The target is a bacterial transcription factor zinc-finger domain-containing protein.

Target sequence: MTKVLNISDRLKKKQENERGQLYRERMRSVHRALQCAFCNLKCSMCGRYLSKEEVSQSVFSSKDGFNLCESCGSEFEDFIKVSTCHSPSELFWQKDAWRRLWSSWINYQEALKAFKDSPEFRQLTKELEDNHRG

Starting minibinder sequence: SDEAYNALKAIAELFIELLEKFKKKMDTKEIREWLRILRELHQEMIEKHERGEPIDEERTESILNDGFKFVKRVKEEIEAAEQ

Here is the predicted structure of the unmutated complex.
């Protein structure tokens, strides 16, 4: 009797903990993706709000799913030149660490875009909407 | 997710590496403070991950975005001084 009740009680507590962790993870994922869905007005690198001119002038904005301010856009062009032409840079900060930082940032942004475009994200968004309105 | 953790952890590590190079070129109080901030953020991410807790991705990205603003300013200061 006591042993059976303890096992059932442990399973209930485990399910409650897992449900709580899953909900918090879902809310963080939705919040994260919604912030990125609204990132059309923010630079994806430095987080500065973009002017109307910067949004319309951004070379990297609509097709790649991220926006860069003029300063970060210029730095991205330098990264492309160094990476594509294999030209060594004389500027000490454009060496290995800087190039790897830009590569890691791009990979992170691409992964975030793929998540936002995934069926998993759409289903999660629908579930949260149903929970809030139900 | 593990993918976001790995990406943000790697970005923080590279930021630290870059700022150490800046510090060698121009050692300022602000660079030292940013290194402290990034090292604490990096350690916090590792500890949360080891406990099975999700990292605070939004706060982490905000800190890294602010770090990028700082790095851009330091680059301009170094370039101006070398002109």
């Amino acid at each position: 009797m006591t042993k059976v009740l303890n096992i059932s009680d442990r399973l209930k507590k485990k399910q409650e903990n897992e449900r709580g962790q899953l909900y918090r993870e879902r809310m963080r994922s939705v919040h994260r993706a919604l912030q990125c869905a609204f990132c059309n007005l923010k630079c994806s690198m430095c987080g500065r709000y973009l002017s109307k001119e910067e949004v319309s002038q951004s070379v990297f904005s609509s097709k790649d799913g991220f926006n860069l301010c003029e300063s970060c856009g210029s730095e991205f062009e330098d990264f492309i030149k160094v990476s594509t032409c294999h030209s060594p840079s004389e500027l000490f900060w454009q060496k290995d660490a800087w190039r790897r930082l830009w590569s890691s940032w791009i990979n992170y942004q691409e992964a975030l875009k793929a998540f936002k475009d995934s069926p998993e994200f759409r289903q999660l968004t629908k579930e949260l909407e149903d929970n809030h309105r139900g | 997710s593990d993918e976001a953790y790995n990406a943000l952890k790697a970005i923080a590590e590279l930021f630290i590496e870059l700022l150490e190079k800046f510090k060698k070129k121009m050692d300022t109080k602000e660079i030292r403070e940013w290194l402290r901030i990034l090292r604490e953020l990096h350690q916090e991410m590792i500890e949360k991950h080891e406990r099975g807790e999700p990292i605070d991705e939004e706060r982490t990205e905000s800190i890294l975005n602010d770090g990028f603003k700082f790095v851009k300013r330091v680059k301009e200061e170094i370039e101006a001084a070398e002109q």

Every structure and every effect on binding described here came from a model's predictions, and none was measured.

The first variant, Arg39Glu/Glu58Phe/Asn65Gln, was predicted to be neutral, so the starting design remained the current lead. Binder position 39, in the second helix, had no stable contact with the target as either residue. In the third helix, Phe58 traded a hydrogen bond to the target's Gln35 for packing against its Arg32. Gln65 lay against the target's Met45 and Cys46 but lacked the hydrogen bond Asn65 had made to the Met45 backbone. The binder also shifted, bringing its Ala4 and Glu61 onto the target's Tyr108, and these gains and losses may have offset one another.

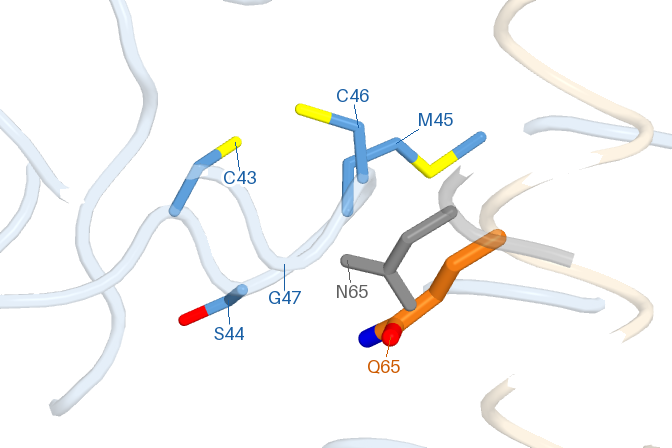
Asn65Gln beside target residues Cys43 to Gly47, with the old side chain in gray, the new one in orange and the target's residues in blue. The close-ups each come from a single predicted structure, whose polar contacts are dashed; a bond that most other predictions lack is treated as absent in the text.

Glu58His also left the predicted binding essentially unchanged and was not kept. Like phenylalanine, histidine rested against the target's Arg32 instead of hydrogen bonding to its Gln35, while the binder's Leu18 lost contact with the target's Trp93. The bond to Gln35 appeared to be replaceable.

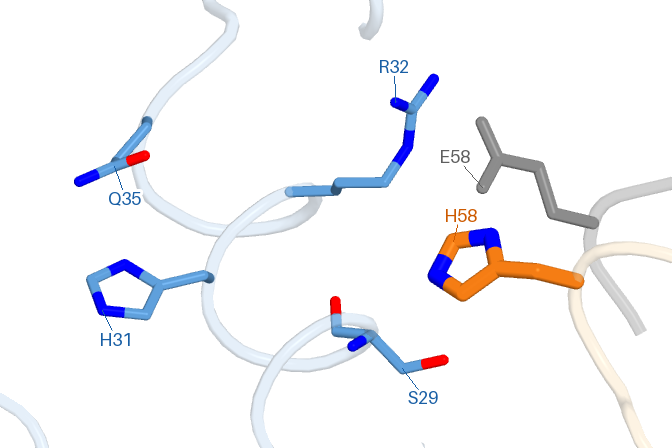
Glu58His with the target's Ser29, His31, Arg32 and Gln35.

Lys25Asp, in the first helix, was disfavored by the calculation. Lys25 had packed against the target's Phe92, and the model could not place the variant with confidence. Lysine has a long hydrocarbon stem that can lie along an aromatic ring, and the short, negatively charged aspartate was probably a poor substitute for it.

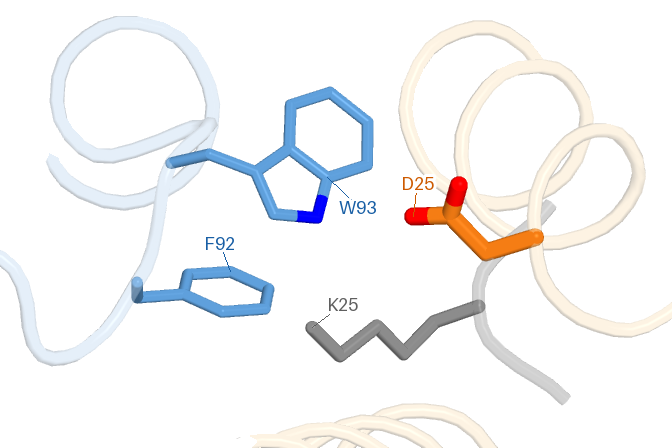
Lys25Asp with the target's Phe92 and Trp93.

Phe15Leu was predicted to be beneficial and became the current lead. In the first helix, Phe15 had only grazed the target's Leu101, whereas leucine packed against it. The binder's Ala4 and Glu61 also reached the target's Tyr108, the latter with a hydrogen bond, and its Leu18 exchanged the target's Trp93 for Ala97. The smaller side chain may have let the helix settle more comfortably onto this hydrophobic surface.

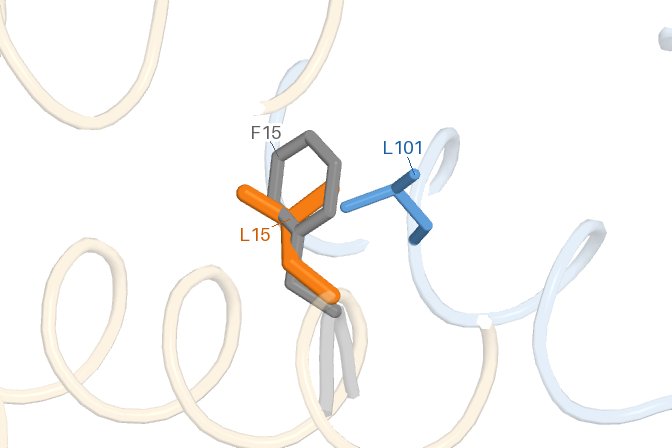
Phe15Leu with the target's Leu101.

The calculation favored Leu18Ile/Asn65Gln/Lys75Arg, which took over as the current lead. Ile18 kept its contact with the target's Ala97 but no longer touched Trp98. Gln65 retained a hydrogen bond to the backbone of the target's Ser44, gave up one to Met45, and packed along Met45, Cys46 and Gly47. Arg75, like the lysine before it, formed a salt bridge with the target's Glu75 and lay against its Trp93. The binder's Ala7 also gained contact with the target's Asn107. These modest changes did not reveal which mutation was responsible.

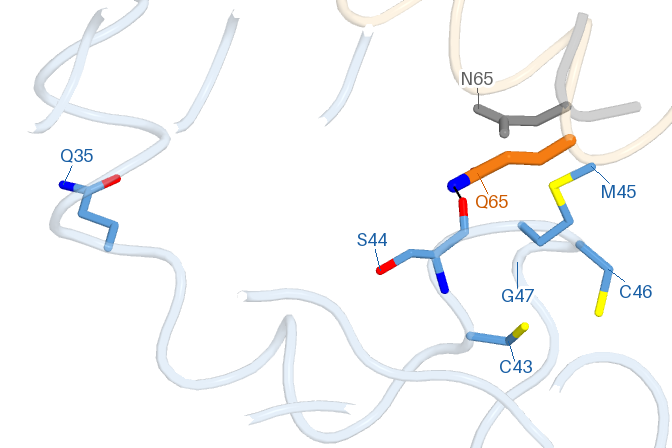
Asn65Gln with the target's Gln35 and Cys43 to Gly47.

Leu8Ala/Ile18Leu/Lys72Glu was far less likely to bind, by the model, and yielded no reliable complex. In the current lead, Leu8 packed against the target's Tyr108, and Lys72 lay against the target's Cys72 while hydrogen bonding to its Ser71. Alanine offered less hydrophobic surface, and glutamate put a negative charge near the target's Glu75. Either could have hurt, as could the return to leucine at binder position 18.

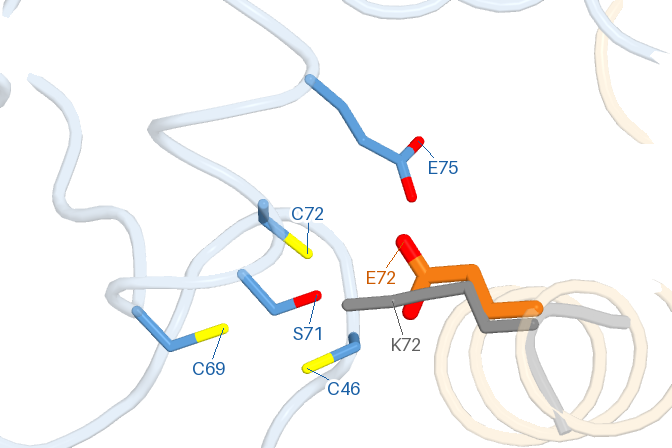
Lys72Glu, laid onto the earlier design's pose, with the target's Cys46, Cys69, Ser71, Cys72 and Glu75.

Phe22Met/Glu58Phe/Gln65Met was predicted to be deleterious. Met22 still touched the target's Phe92 but lost the phenylalanine's contact with Trp93. Phe58 packed against the target's Arg32, which Glu58 had scarcely reached. Met65 touched the target's Ser44 and Cys46 but had no amide with which to bond to the backbone. The lost aromatic packing and the lost hydrogen bond were both plausible causes.

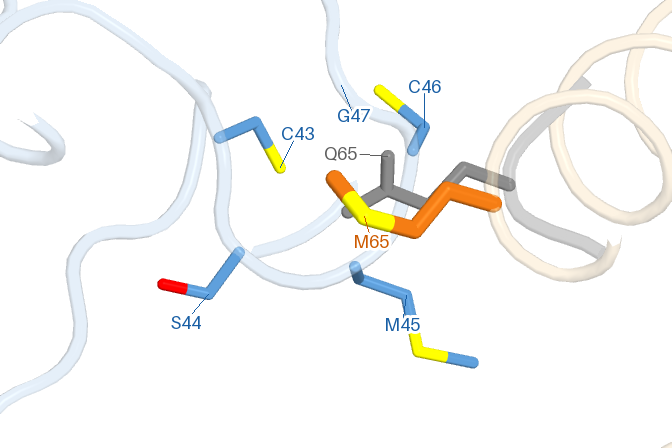
Gln65Met with target residues Cys43 to Gly47.

The calculation strongly disfavored Lys72Ile. Isoleucine left the target's Ser71 and Cys72 and packed against its Glu75 and Trp98 instead. New contacts from the binder's Ile18 to the target's Leu101, and from its Phe68 to Trp102, did not compensate. This site, with polar and acidic neighbors, seemed to suit a long, flexible, positively charged side chain better than a branched hydrophobic one.

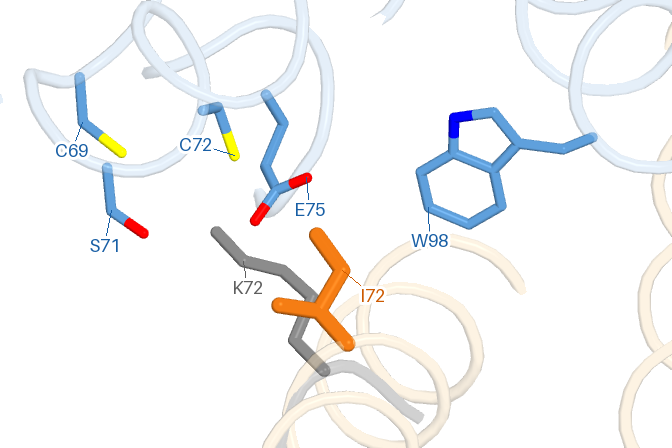
Lys72Ile with the target's Cys69, Ser71, Cys72, Glu75 and Trp98.

With Leu8Tyr, the binder was much less likely to bind, by the model, and no trustworthy pose emerged. Leucine had rested against the target's Tyr108. Although two tyrosine rings can stack, the larger, more rigid side chain may not have fitted the space that leucine occupied.

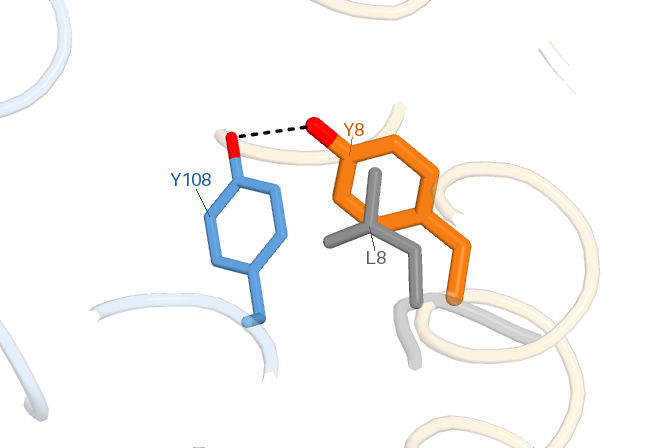
Leu8Tyr with the target's Tyr108.

Arg75Met was predicted to be highly deleterious, and the model found no dependable placement for it. Methionine could not reproduce the arginine's salt bridge with the target's Glu75, although it might have been expected to pack against Trp93. Without a pose, the loss of charge could not be separated from a poor fit of the new side chain.

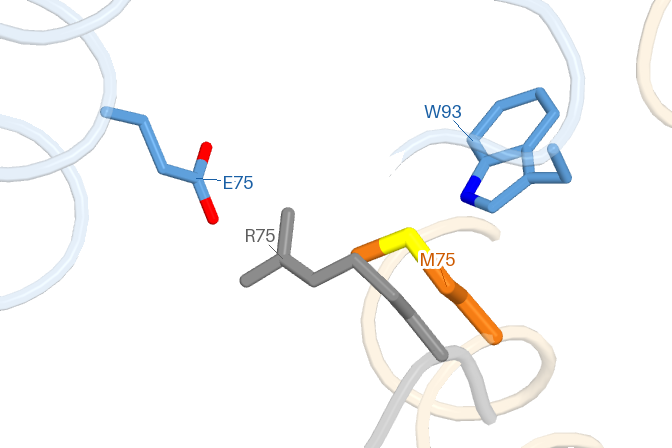
Arg75Met with the target's Glu75 and Trp93.

Gln65Phe was heavily disfavored as well, again without a convincing complex. Glutamine had followed the target's loop from Ser44 to Gly47 and hydrogen bonded to its backbone. A phenyl ring adds bulk and offers no comparable bond, so it probably matched this exposed stretch of main chain poorly.

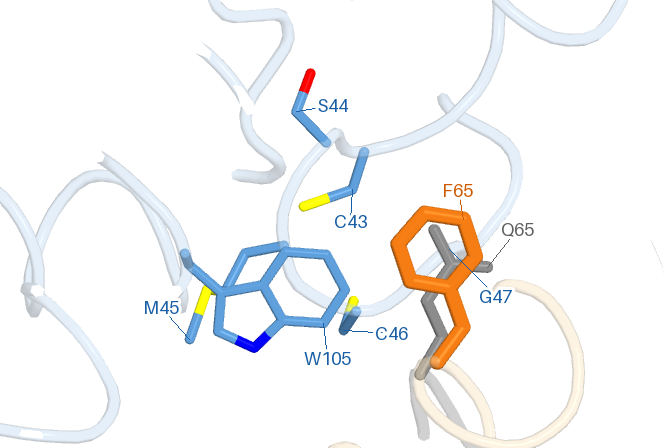
Gln65Phe with the target's Cys43 to Gly47 and Trp105.

For Glu61Met/Lys72His/Arg75Leu, the predicted effect was severely deleterious, and the binding mode was unresolved. In the current lead, Glu61 hydrogen bonded to the target's Tyr108, Lys72 to its Ser71, and Arg75 paired with its Glu75. The variant replaced all of these charged third-helix residues at once, so the damage could not be assigned to any one.

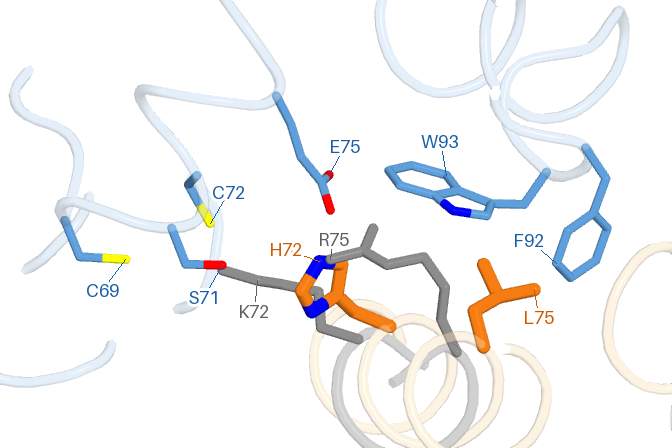
Lys72His and Arg75Leu with the target's Cys69, Ser71, Cys72, Glu75, Phe92 and Trp93.

Ala10Val/Glu61Asp/Arg75Lys was far less likely to bind, by the model. Val10, like alanine, only brushed the target's Ser104, and Lys75 preserved both the salt bridge to the target's Glu75 and the packing on Trp93. Asp61 still touched the target's Tyr108 but no longer hydrogen bonded to it, and the binder's Ala7 lost the target's Asn107. The shorter reach of aspartate may have mattered, though the contacts hardly accounted for so large a drop.

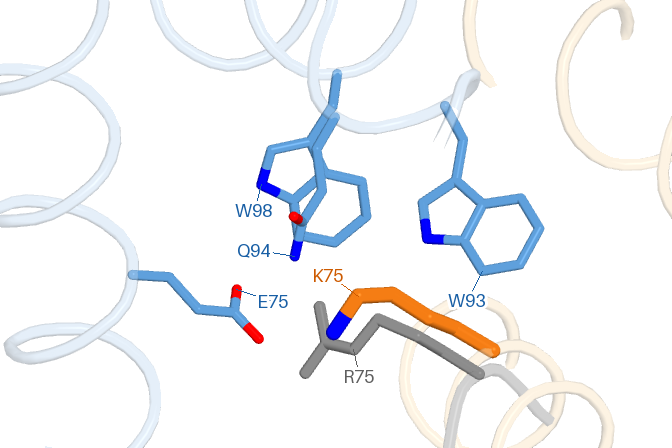
Arg75Lys with the target's Glu75, Trp93, Gln94 and Trp98.

Arg75Ala was predicted to be neutral, leaving the current lead in place. Alanine gave up the salt bridge with the target's Glu75 yet still packed against Trp93. The salt bridge was therefore dispensable in this design, and its loss alone could not explain the methionine result. How a side chain fitted beside Trp93 may have mattered more than its charge.

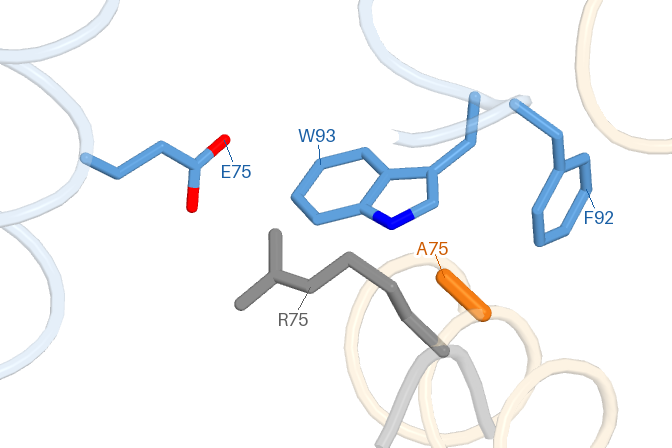
Arg75Ala with the target's Glu75, Phe92 and Trp93.

The calculation weighed heavily against Ala4Val/Glu57Asp/Glu58Tyr/Gln65Pro. Val4 added the target's Ala111 to its contact with Tyr108, but the third helix lost ground. Asp57 lacked the glutamate's salt bridge to the target's Arg32, Tyr58 found no lasting partner, and the binder's Glu61 no longer packed on Tyr108. Pro65 touched only the target's Cys46, with no backbone hydrogen bond. Proline also tends to distort helices, which may have contributed.

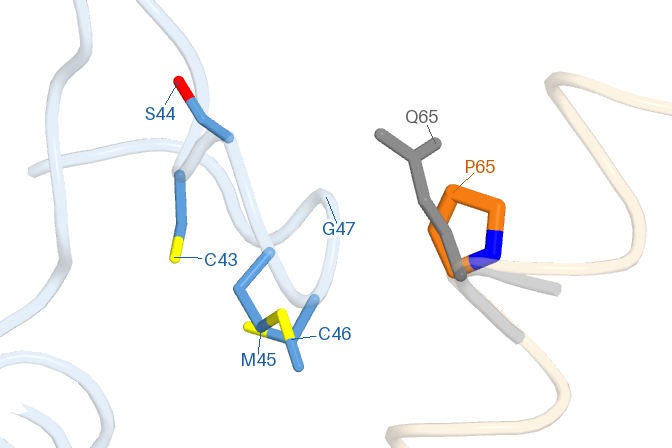
Gln65Pro with target residues Cys43 to Gly47.

Ala7Ser/Leu15Phe/Arg36Lys/Arg75Lys was predicted to be strongly deleterious and could not be positioned reliably. In the current lead, Ala7 touched the target's Asn107 and Tyr108, Leu15 its Leu101, and Arg75 its Glu75 and Trp93, while Arg36 made no persistent contact. Undoing the beneficial Phe15Leu mutation was a reasonable suspect, but the other changes could not be excluded.

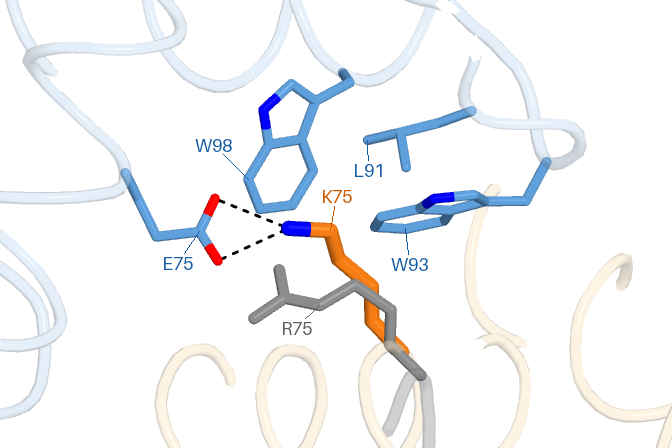
Arg75Lys with the target's Glu75, Leu91, Trp93 and Trp98.

Ala7Ser/Lys21Glu/Phe22Tyr/Glu58Phe was more likely to bind, by the model, and became the current lead. Ser7 kept the contacts with the target's Asn107 and Tyr108, and Tyr22 kept those with its Phe92 and Trp93. Glu21 made no stable contact where lysine had skimmed the target's Ala97. Phe58 packed against the target's Arg32, a pairing that can suit an aromatic ring, although the same mutation had appeared in neutral and deleterious variants and could not take the credit alone. The binder's Lys72 gained the target's Cys46 and lost its hydrogen bond to Ser71, suggesting that this bond was not essential.

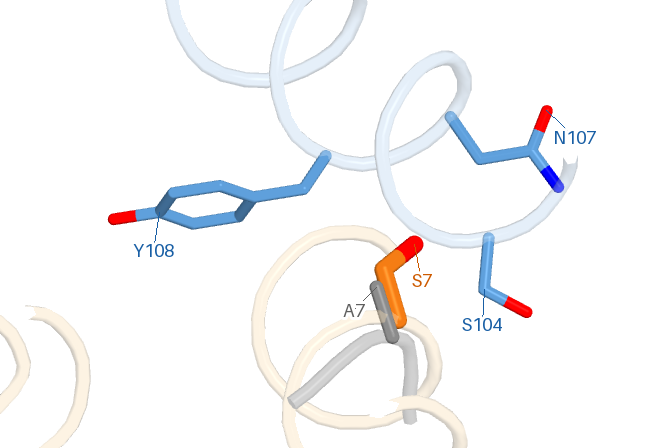
Ala7Ser with the target's Ser104, Asn107 and Tyr108.

Arg75Ile was sharply disfavored by the calculation. The binder adopted a different pose, in which Ile75 touched the target's Phe60 instead of Glu75 and Trp93. Since alanine had been tolerated in the previous lead, the branched hydrophobic side chain was a likelier problem than the missing charge.

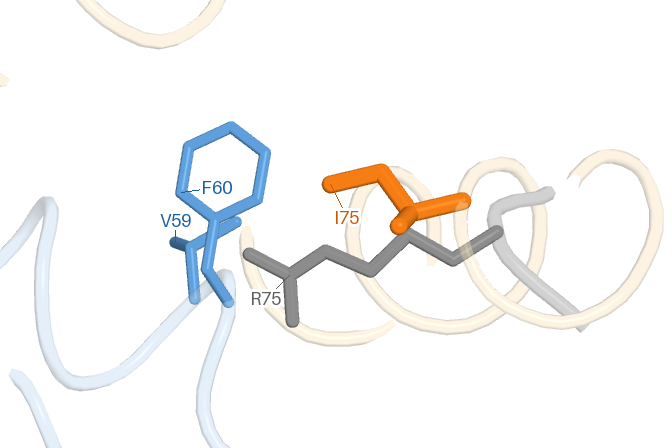
Arg75Ile, with the old binder laid onto the new pose, beside the target's Val59 and Phe60.

Ser1Ala made no appreciable difference to the prediction and was not carried forward. Neither residue at the binder's amino terminus held a steady contact with the target, so there was little to gain or lose.

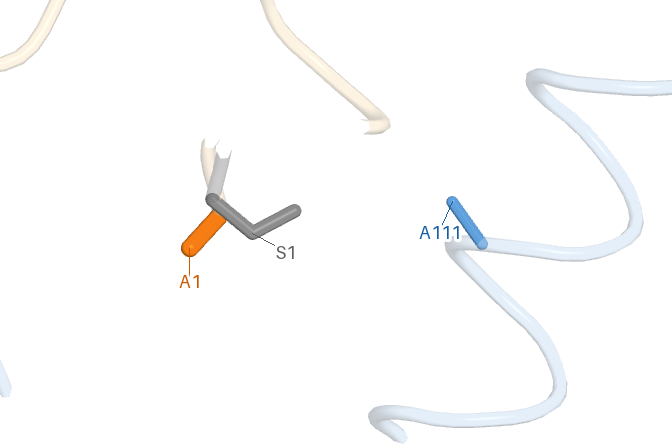
Ser1Ala with the target's Ala111.

The best design overall was the starting sequence with Ala7Ser/Phe15Leu/Leu18Ile/Lys21Glu/Phe22Tyr/Glu58Phe/Asn65Gln/Lys75Arg. The calculation favored it by a wide margin over the start and modelled its interface with confidence.

Final sequence: SDEAYNSLKAIAELLIEILEEYKKKMDTKEIREWLRILRELHQEMIEKHERGEPIDEFRTESILQDGFKFVKRVREEIEAAEQ

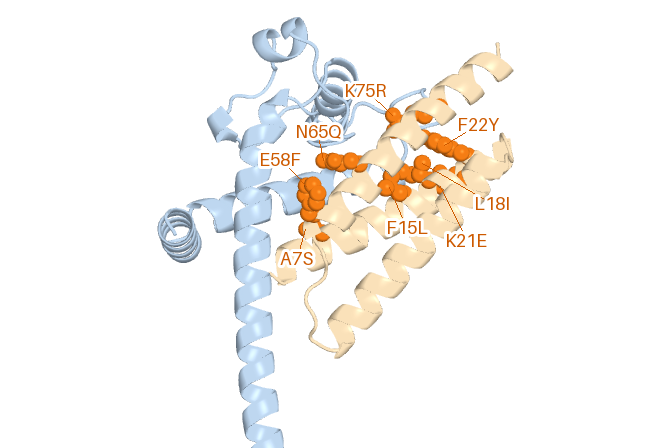
The final complex, with the target in pale blue, the binder in pale orange and the side chains that differ from the start as orange spheres.

Taken together, the predictions favored a first helix that laid medium-sized aliphatic side chains along the target's surface from Ala97 to Tyr108. The binder's Leu8, Ile11, Leu14, Leu15 and Ile18 filled this role, and leucine was preferred to an aromatic ring at positions 8 and 15. Every lead also had an aromatic residue at binder position 22, against the target's Phe92 and Trp93, and a long lysine at position 25, against Phe92.

On the third helix, the predictions favored an amide at binder position 65 for the backbone around the target's Ser44, and lysine at position 72 beside the target's Cys46 and Cys72. The best design also placed Glu61 between the target's Arg32 and Tyr108, Phe58 against Arg32, and Phe68 against Met45, Cys46, Cys72 and Leu101, though none of these choices was tested alone. At binder position 75, next to the target's Trp93, arginine and alanine were both accepted. The clearest mutations to avoid, by the model, were tyrosine at position 8, aspartate at 25, phenylalanine at 65, isoleucine at 72, and methionine or isoleucine at 75.